# Designing a minibinder against a Thermococcus VapC toxin

A glutamate, negatively charged and flanked by tyrosines, stands out on one helix of the target, a type II toxin-antitoxin system VapC family toxin from Thermococcus sp. A 72-residue minibinder meets this helix and the surface nearby, mainly through its third and fourth helices. Every structure and outcome here is computed, and no binding has been measured.

Target sequence: MIYVDANIIYNALVETELTDYALKALKFEGKVTSWTAINEVVYTLFRKMAEKEGFRTIYSIKEMPRDLRKGLLDKAYLTVERFLLEKGITSIPEPHNEYVAHQISVEYGLLPADAMILATALSHGIDKIATLDRDFKAAKGIITLLPKEYWGV

Starting binder: GDEEVRRAIERLAERLPDPADRERVRSWAASPSAVKPLITTLIAAYNAGFIGRDEQDDILRTLLRYARRHQQ

All mutations are in the binder. Each mutant is compared with the template, the best design up to that point.

## Y to W at position 46 and Q to V at position 56

In helix 3, Y46 rests against target N97 and Y99, while Q56 in helix 4 hydrogen-bonds to N97. The modelled interaction gets weaker. W46 keeps only Y99, and V56 makes no lasting contact. Losing touch with N97 may matter, but the two effects cannot be separated.

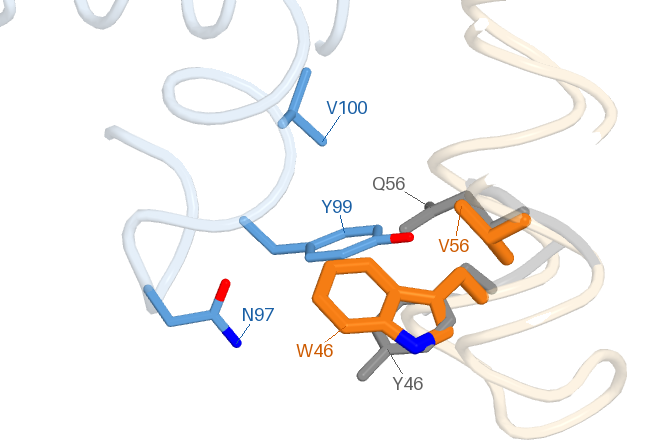
Positions 46 (Y to W) and 56 (Q to V) near target N97, Y99 and V100, with old side chains gray, new ones orange and the target blue. The close-ups each come from a single predicted structure, whose polar contacts are dashed; the text counts only contacts that most of the models share.

## T to S at position 40

T40, in helix 3, hydrogen-bonds to the backbone of target L122 and lies against G125. Predicted affinity is lower with serine. The hydrogen bond survives, but the G125 contact goes, as do the contacts of binder Y46 and Q56 with target N97. Threonine's methyl group probably supplies useful packing.

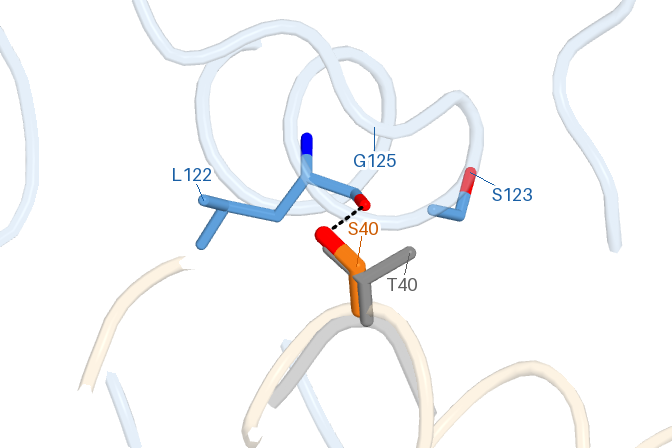
T to S at position 40, beside target L122, S123 and G125.

## D to E at position 57

D57, in helix 4, touches target Q103. Lengthening it is predicted to be harmful. E57 still meets Q103, and binder Q71 gains a hydrogen bond to the backbone of target G141, so the contacts leave the decline unexplained.

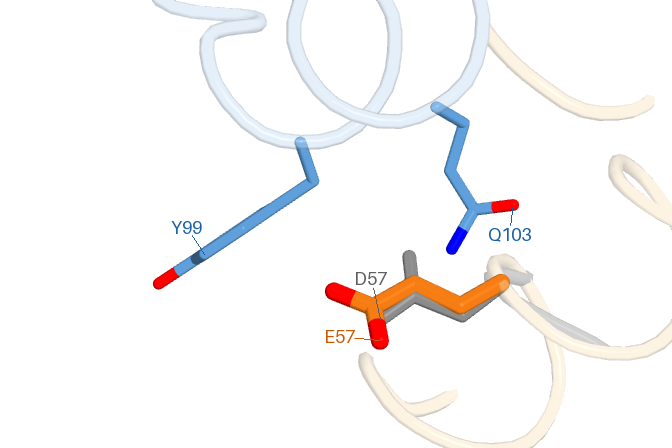
D to E at position 57, with target Y99 and Q103.

## I to V at position 9 and K to P at position 36

I9, in helix 1, has no regular contact with the target. K36, in helix 3, touches target I142 and forms a salt bridge with D127. The pair is predicted to be beneficial, and this mutant becomes the template. V9 stays clear of the target, while P36 meets both partners without the salt bridge. Proline may steady the early part of the helix, though neither mutation is tested alone.

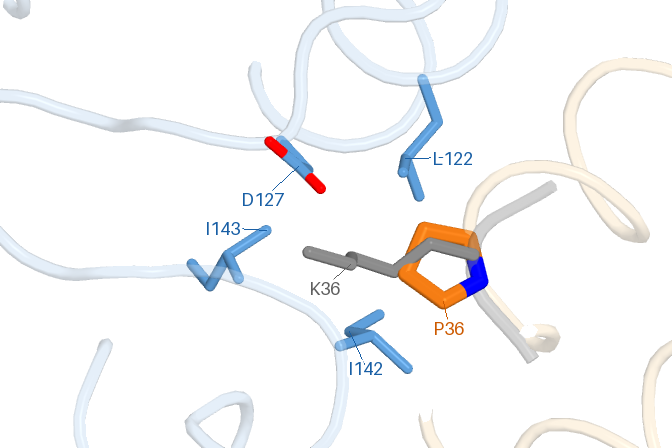
K to P at position 36, near target L122, D127 and I142.

## L to F at position 64 and R to K at position 65

In helix 4, L64 nestles among target Q103, I104, E107, Y108 and I142, with a backbone hydrogen bond to Y108. R65 forms a salt bridge with E107. The modelled interaction gets much weaker. F64 keeps its neighbours but loses the hydrogen bond, K65 only grazes E107, and binder A67 leaves target G141. An ill-fitting ring, the lost salt bridge or both could be responsible.

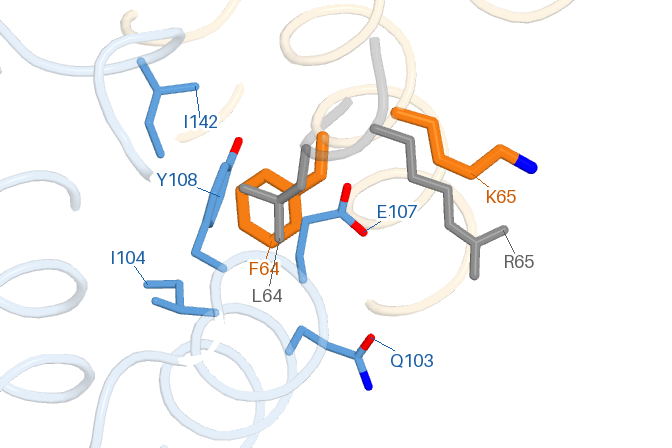
L to F at position 64 and R to K at position 65, among target Q103, I104, E107, Y108 and I142.

## T to S at position 40, with V9 and P36 present

Here too, T40 bonds to the backbone of target L122 and touches G125. Serine is inferior by the score. It again keeps the bond and gives up G125, this time with no losses elsewhere, which strengthens the case for the methyl group.

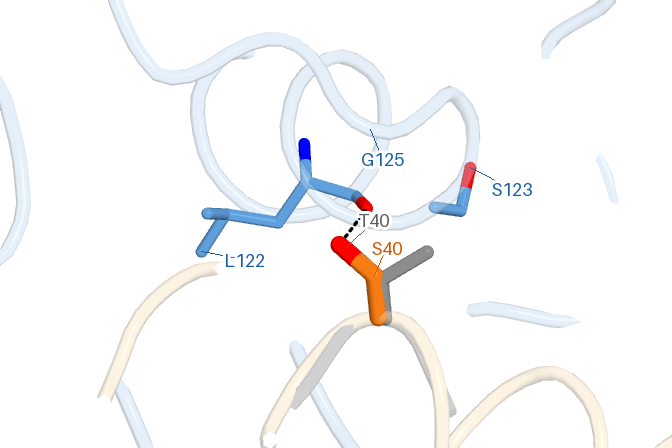
T to S at position 40, next to target L122, S123 and G125.

## L to V at position 64

L64 occupies the largely hydrophobic patch around target I104, Y108 and I142. Valine is predicted to be strongly deleterious, and the binder cannot be placed with confidence. Shorter and branched close to the backbone, valine probably fills this space poorly and is less suited to a helix.

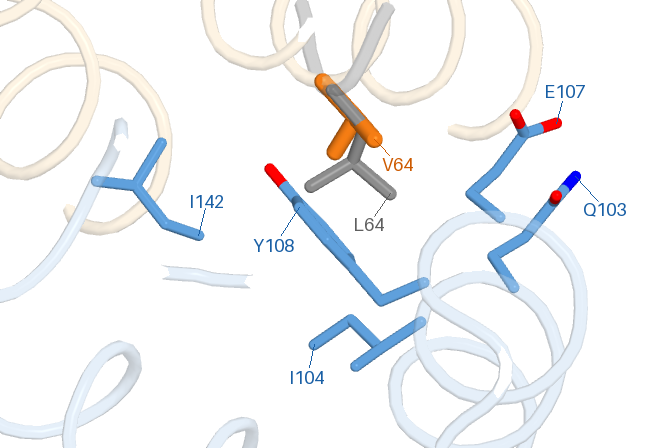
L to V at position 64, facing target I104, E107, Y108 and I142.

## T to V at position 40 and A to H at position 67

T40 offers its hydroxyl to the backbone of target L122, and A67, in helix 4, lies against target G141. Predicted affinity is far lower, with no reliable binding arrangement. Valine lacks the hydroxyl and histidine needs more room than alanine, so either could be the cause.

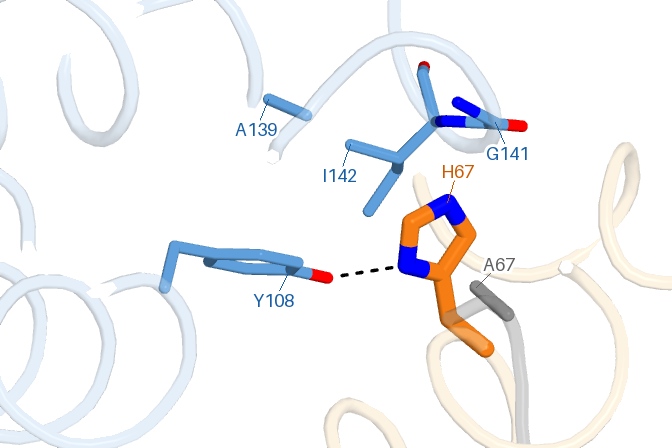
A to H at position 67, near target Y108, G141 and I142.

## L to A at position 60 and Q to L at position 71

L60, in helix 4, covers target V100 and Q103. Q71, in the binder's tail, touches target K140 and G141 and hydrogen-bonds to the latter's backbone. This mutant is far inferior by the score. A60 keeps only Q103, and L71 only K140. Binder V35 and P36 gain contacts, but T40 and A67 slip off target G125 and G141. Lost hydrophobic cover and the missing hydrogen bond may both contribute.

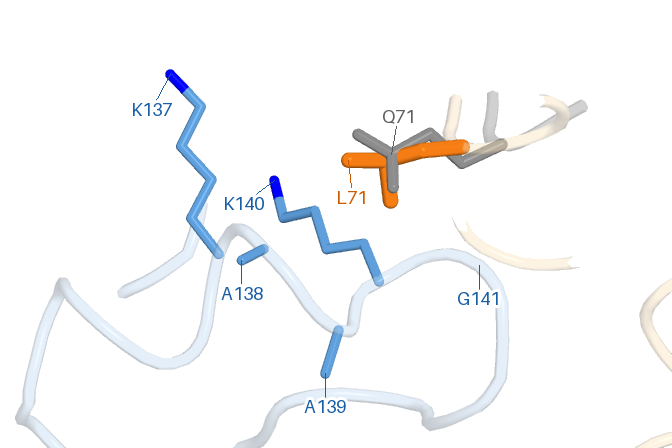
Q to L at position 71, beside target K137, K140 and G141.

## D to N at position 57

D57 sets an acidic group beside target Q103. Swapping it for an amide is predicted to be neutral, and the template stays. N57 keeps the contact. Given the result with glutamate, length seems to matter more here than charge.

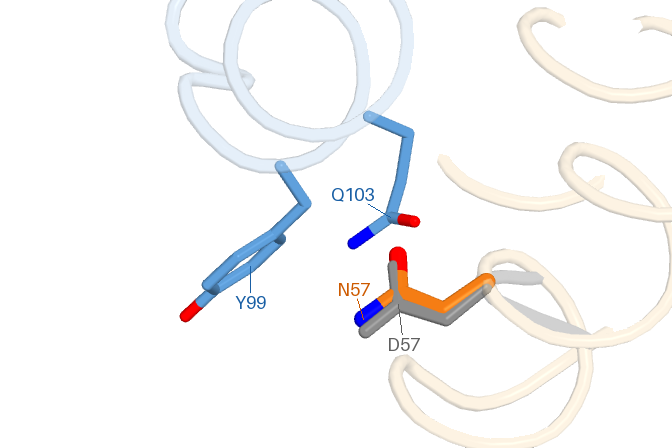
D to N at position 57, alongside target Y99 and Q103.

## R to F at position 53

R53, in helix 4, leans on target Y99. With phenylalanine, the modelled interaction gets much weaker. F53 still meets Y99, and binder D57 gains a hydrogen bond to target Q103. Farther along, however, R65 loses its salt bridge and R68 its hydrogen bond to target E107, and A67 leaves G141. The rigid ring may shift the whole helix.

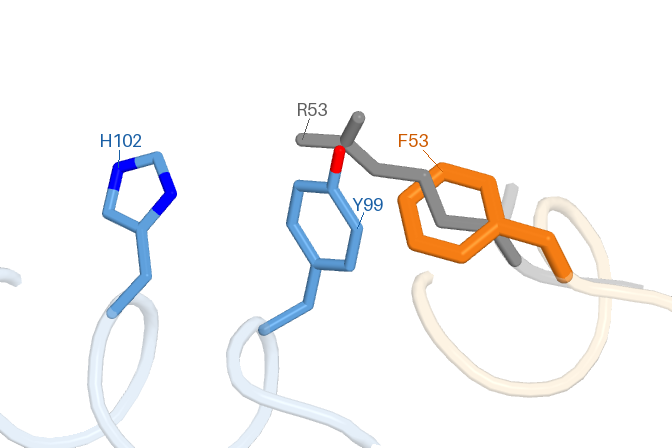
R to F at position 53, by target Y99 and H102.

## I to Y at position 43

I43, in helix 3, sits against target V100 and S123. Tyrosine is predicted to be very harmful, leaving no trustworthy model of the complex. Its large, hydroxyl-tipped ring probably cannot fit between the helices.

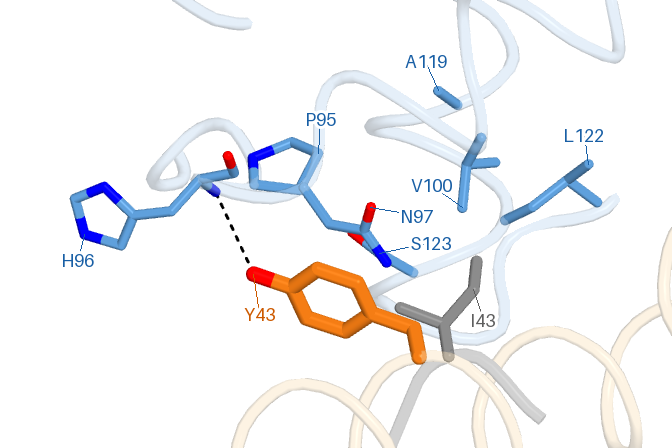
I to Y at position 43, among target N97, V100, L122 and S123.

## P to E at position 36

P36 touches target D127 and I142. Predicted affinity is lower with glutamate. E36 keeps both contacts and adds G125, but brings a negative charge close to D127. Repulsion, which neither lysine nor proline faces, is a likely reason.

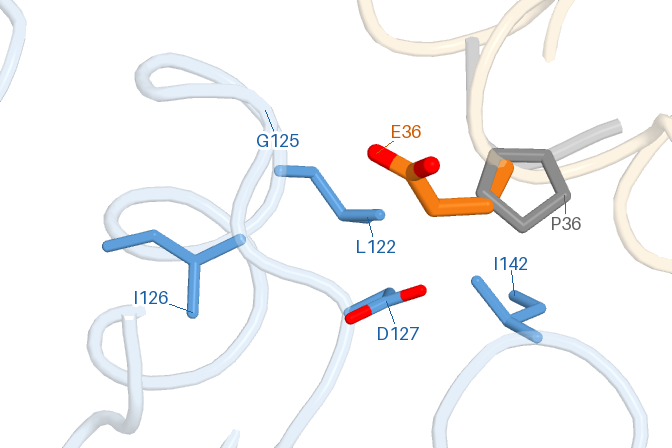
P to E at position 36, near target G125, D127 and I142.

## P to E at position 36 and A to I at position 67

P36 neighbours target D127 and I142, while A67 meets target G141. The combination is predicted to be strongly deleterious and yields no dependable placement. Since E36 alone does less damage, isoleucine probably adds to it by crowding the G141 loop.

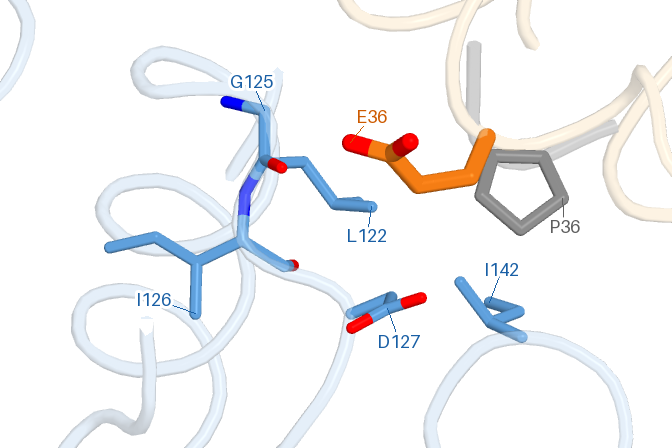
P to E at position 36, with target G125, D127 and I142.

## A to Q at position 67

A67 presents just a methyl group to target G141. With glutamine, predicted affinity is much lower. Q67 hydrogen-bonds to target Y108 and the G141 backbone and touches I142, but binder L64 loses its backbone bond to Y108. The new bonds apparently cannot pay for the bulk, a reading that also fits the histidine and isoleucine mutants.

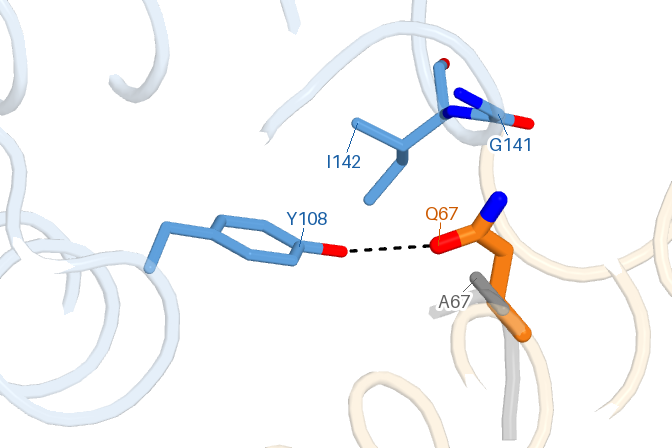
Target Y108, G141 and I142 around A to Q at position 67.

## R to K at position 53

R53 lays its long side chain against target Y99. Lysine is predicted to be harmless but offers no gain, so the template stays. K53 keeps the contact, suggesting that a flexible, positively charged side chain is enough here.

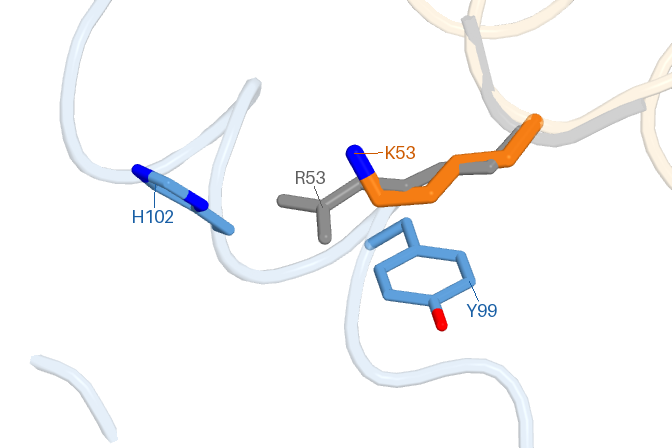
R to K at position 53, next to target Y99 and H102.

## Q to M at position 56

In this template, Q56 only brushes target N97, Y99 and V100. The modelled interaction gets stronger, and methionine is carried forward. M56 settles against V100. Its long, nonpolar side chain probably reaches a hydrophobic surface that glutamine suits poorly and the earlier valine was too short to cover.

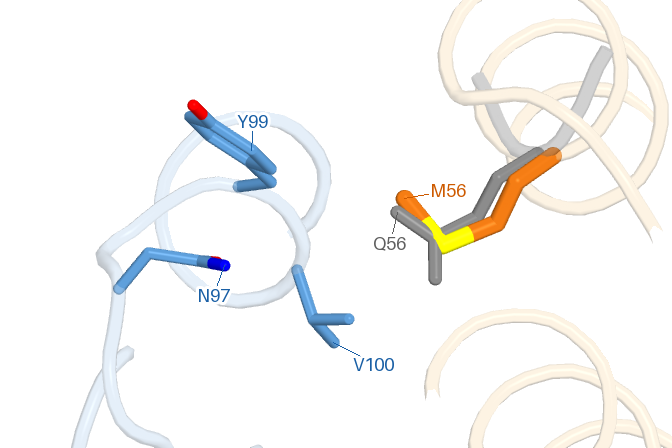
Q to M at position 56, near target N97, Y99 and V100.

## The final design

The best design overall carries I to V at position 9, K to P at position 36 and Q to M at position 56. It is far superior to the start by the score, and its interface is predicted with confidence.

Final binder: GDEEVRRAVERLAERLPDPADRERVRSWAASPSAVPPLITTLIAAYNAGFIGRDEMDDILRTLLRYARRHQQ

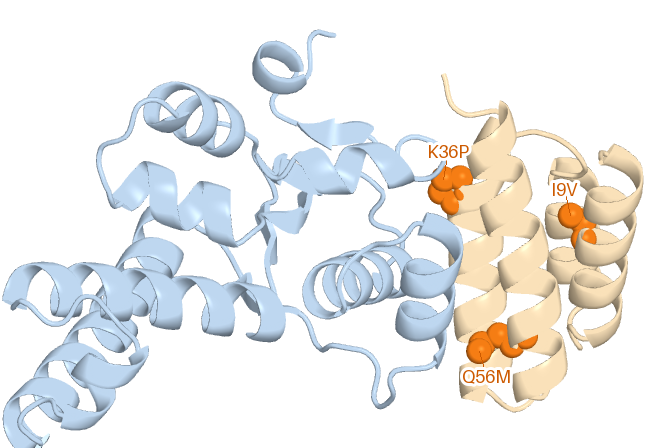
The final complex, with the target pale blue, the binder pale orange and side chains that differ from the start as orange spheres.

## What this target wants

The predictions favor aliphatic side chains of matching size at the centre: binder I43, M56 and L60 around target V100, and L64 against target I104, Y108 and I142. Binder T40 appears to need both its hydroxyl, for the target's L122 backbone, and its methyl, for G125.

Around this core, they favor arginine or lysine at binder position 53, aspartate or asparagine at 57, and proline at 36, which arrived together with V9. In the final model, binder R61, R65 and R68 form salt bridges with target E107, Y46 rests on Y99, and Q71 bonds to the G141 backbone. These look worth keeping, though none is mutated alone.

The predictions argue against enlarging binder A67, putting aromatic rings at 43 or 53, shortening L64, using glutamate at 57, or placing a negative charge beside target D127.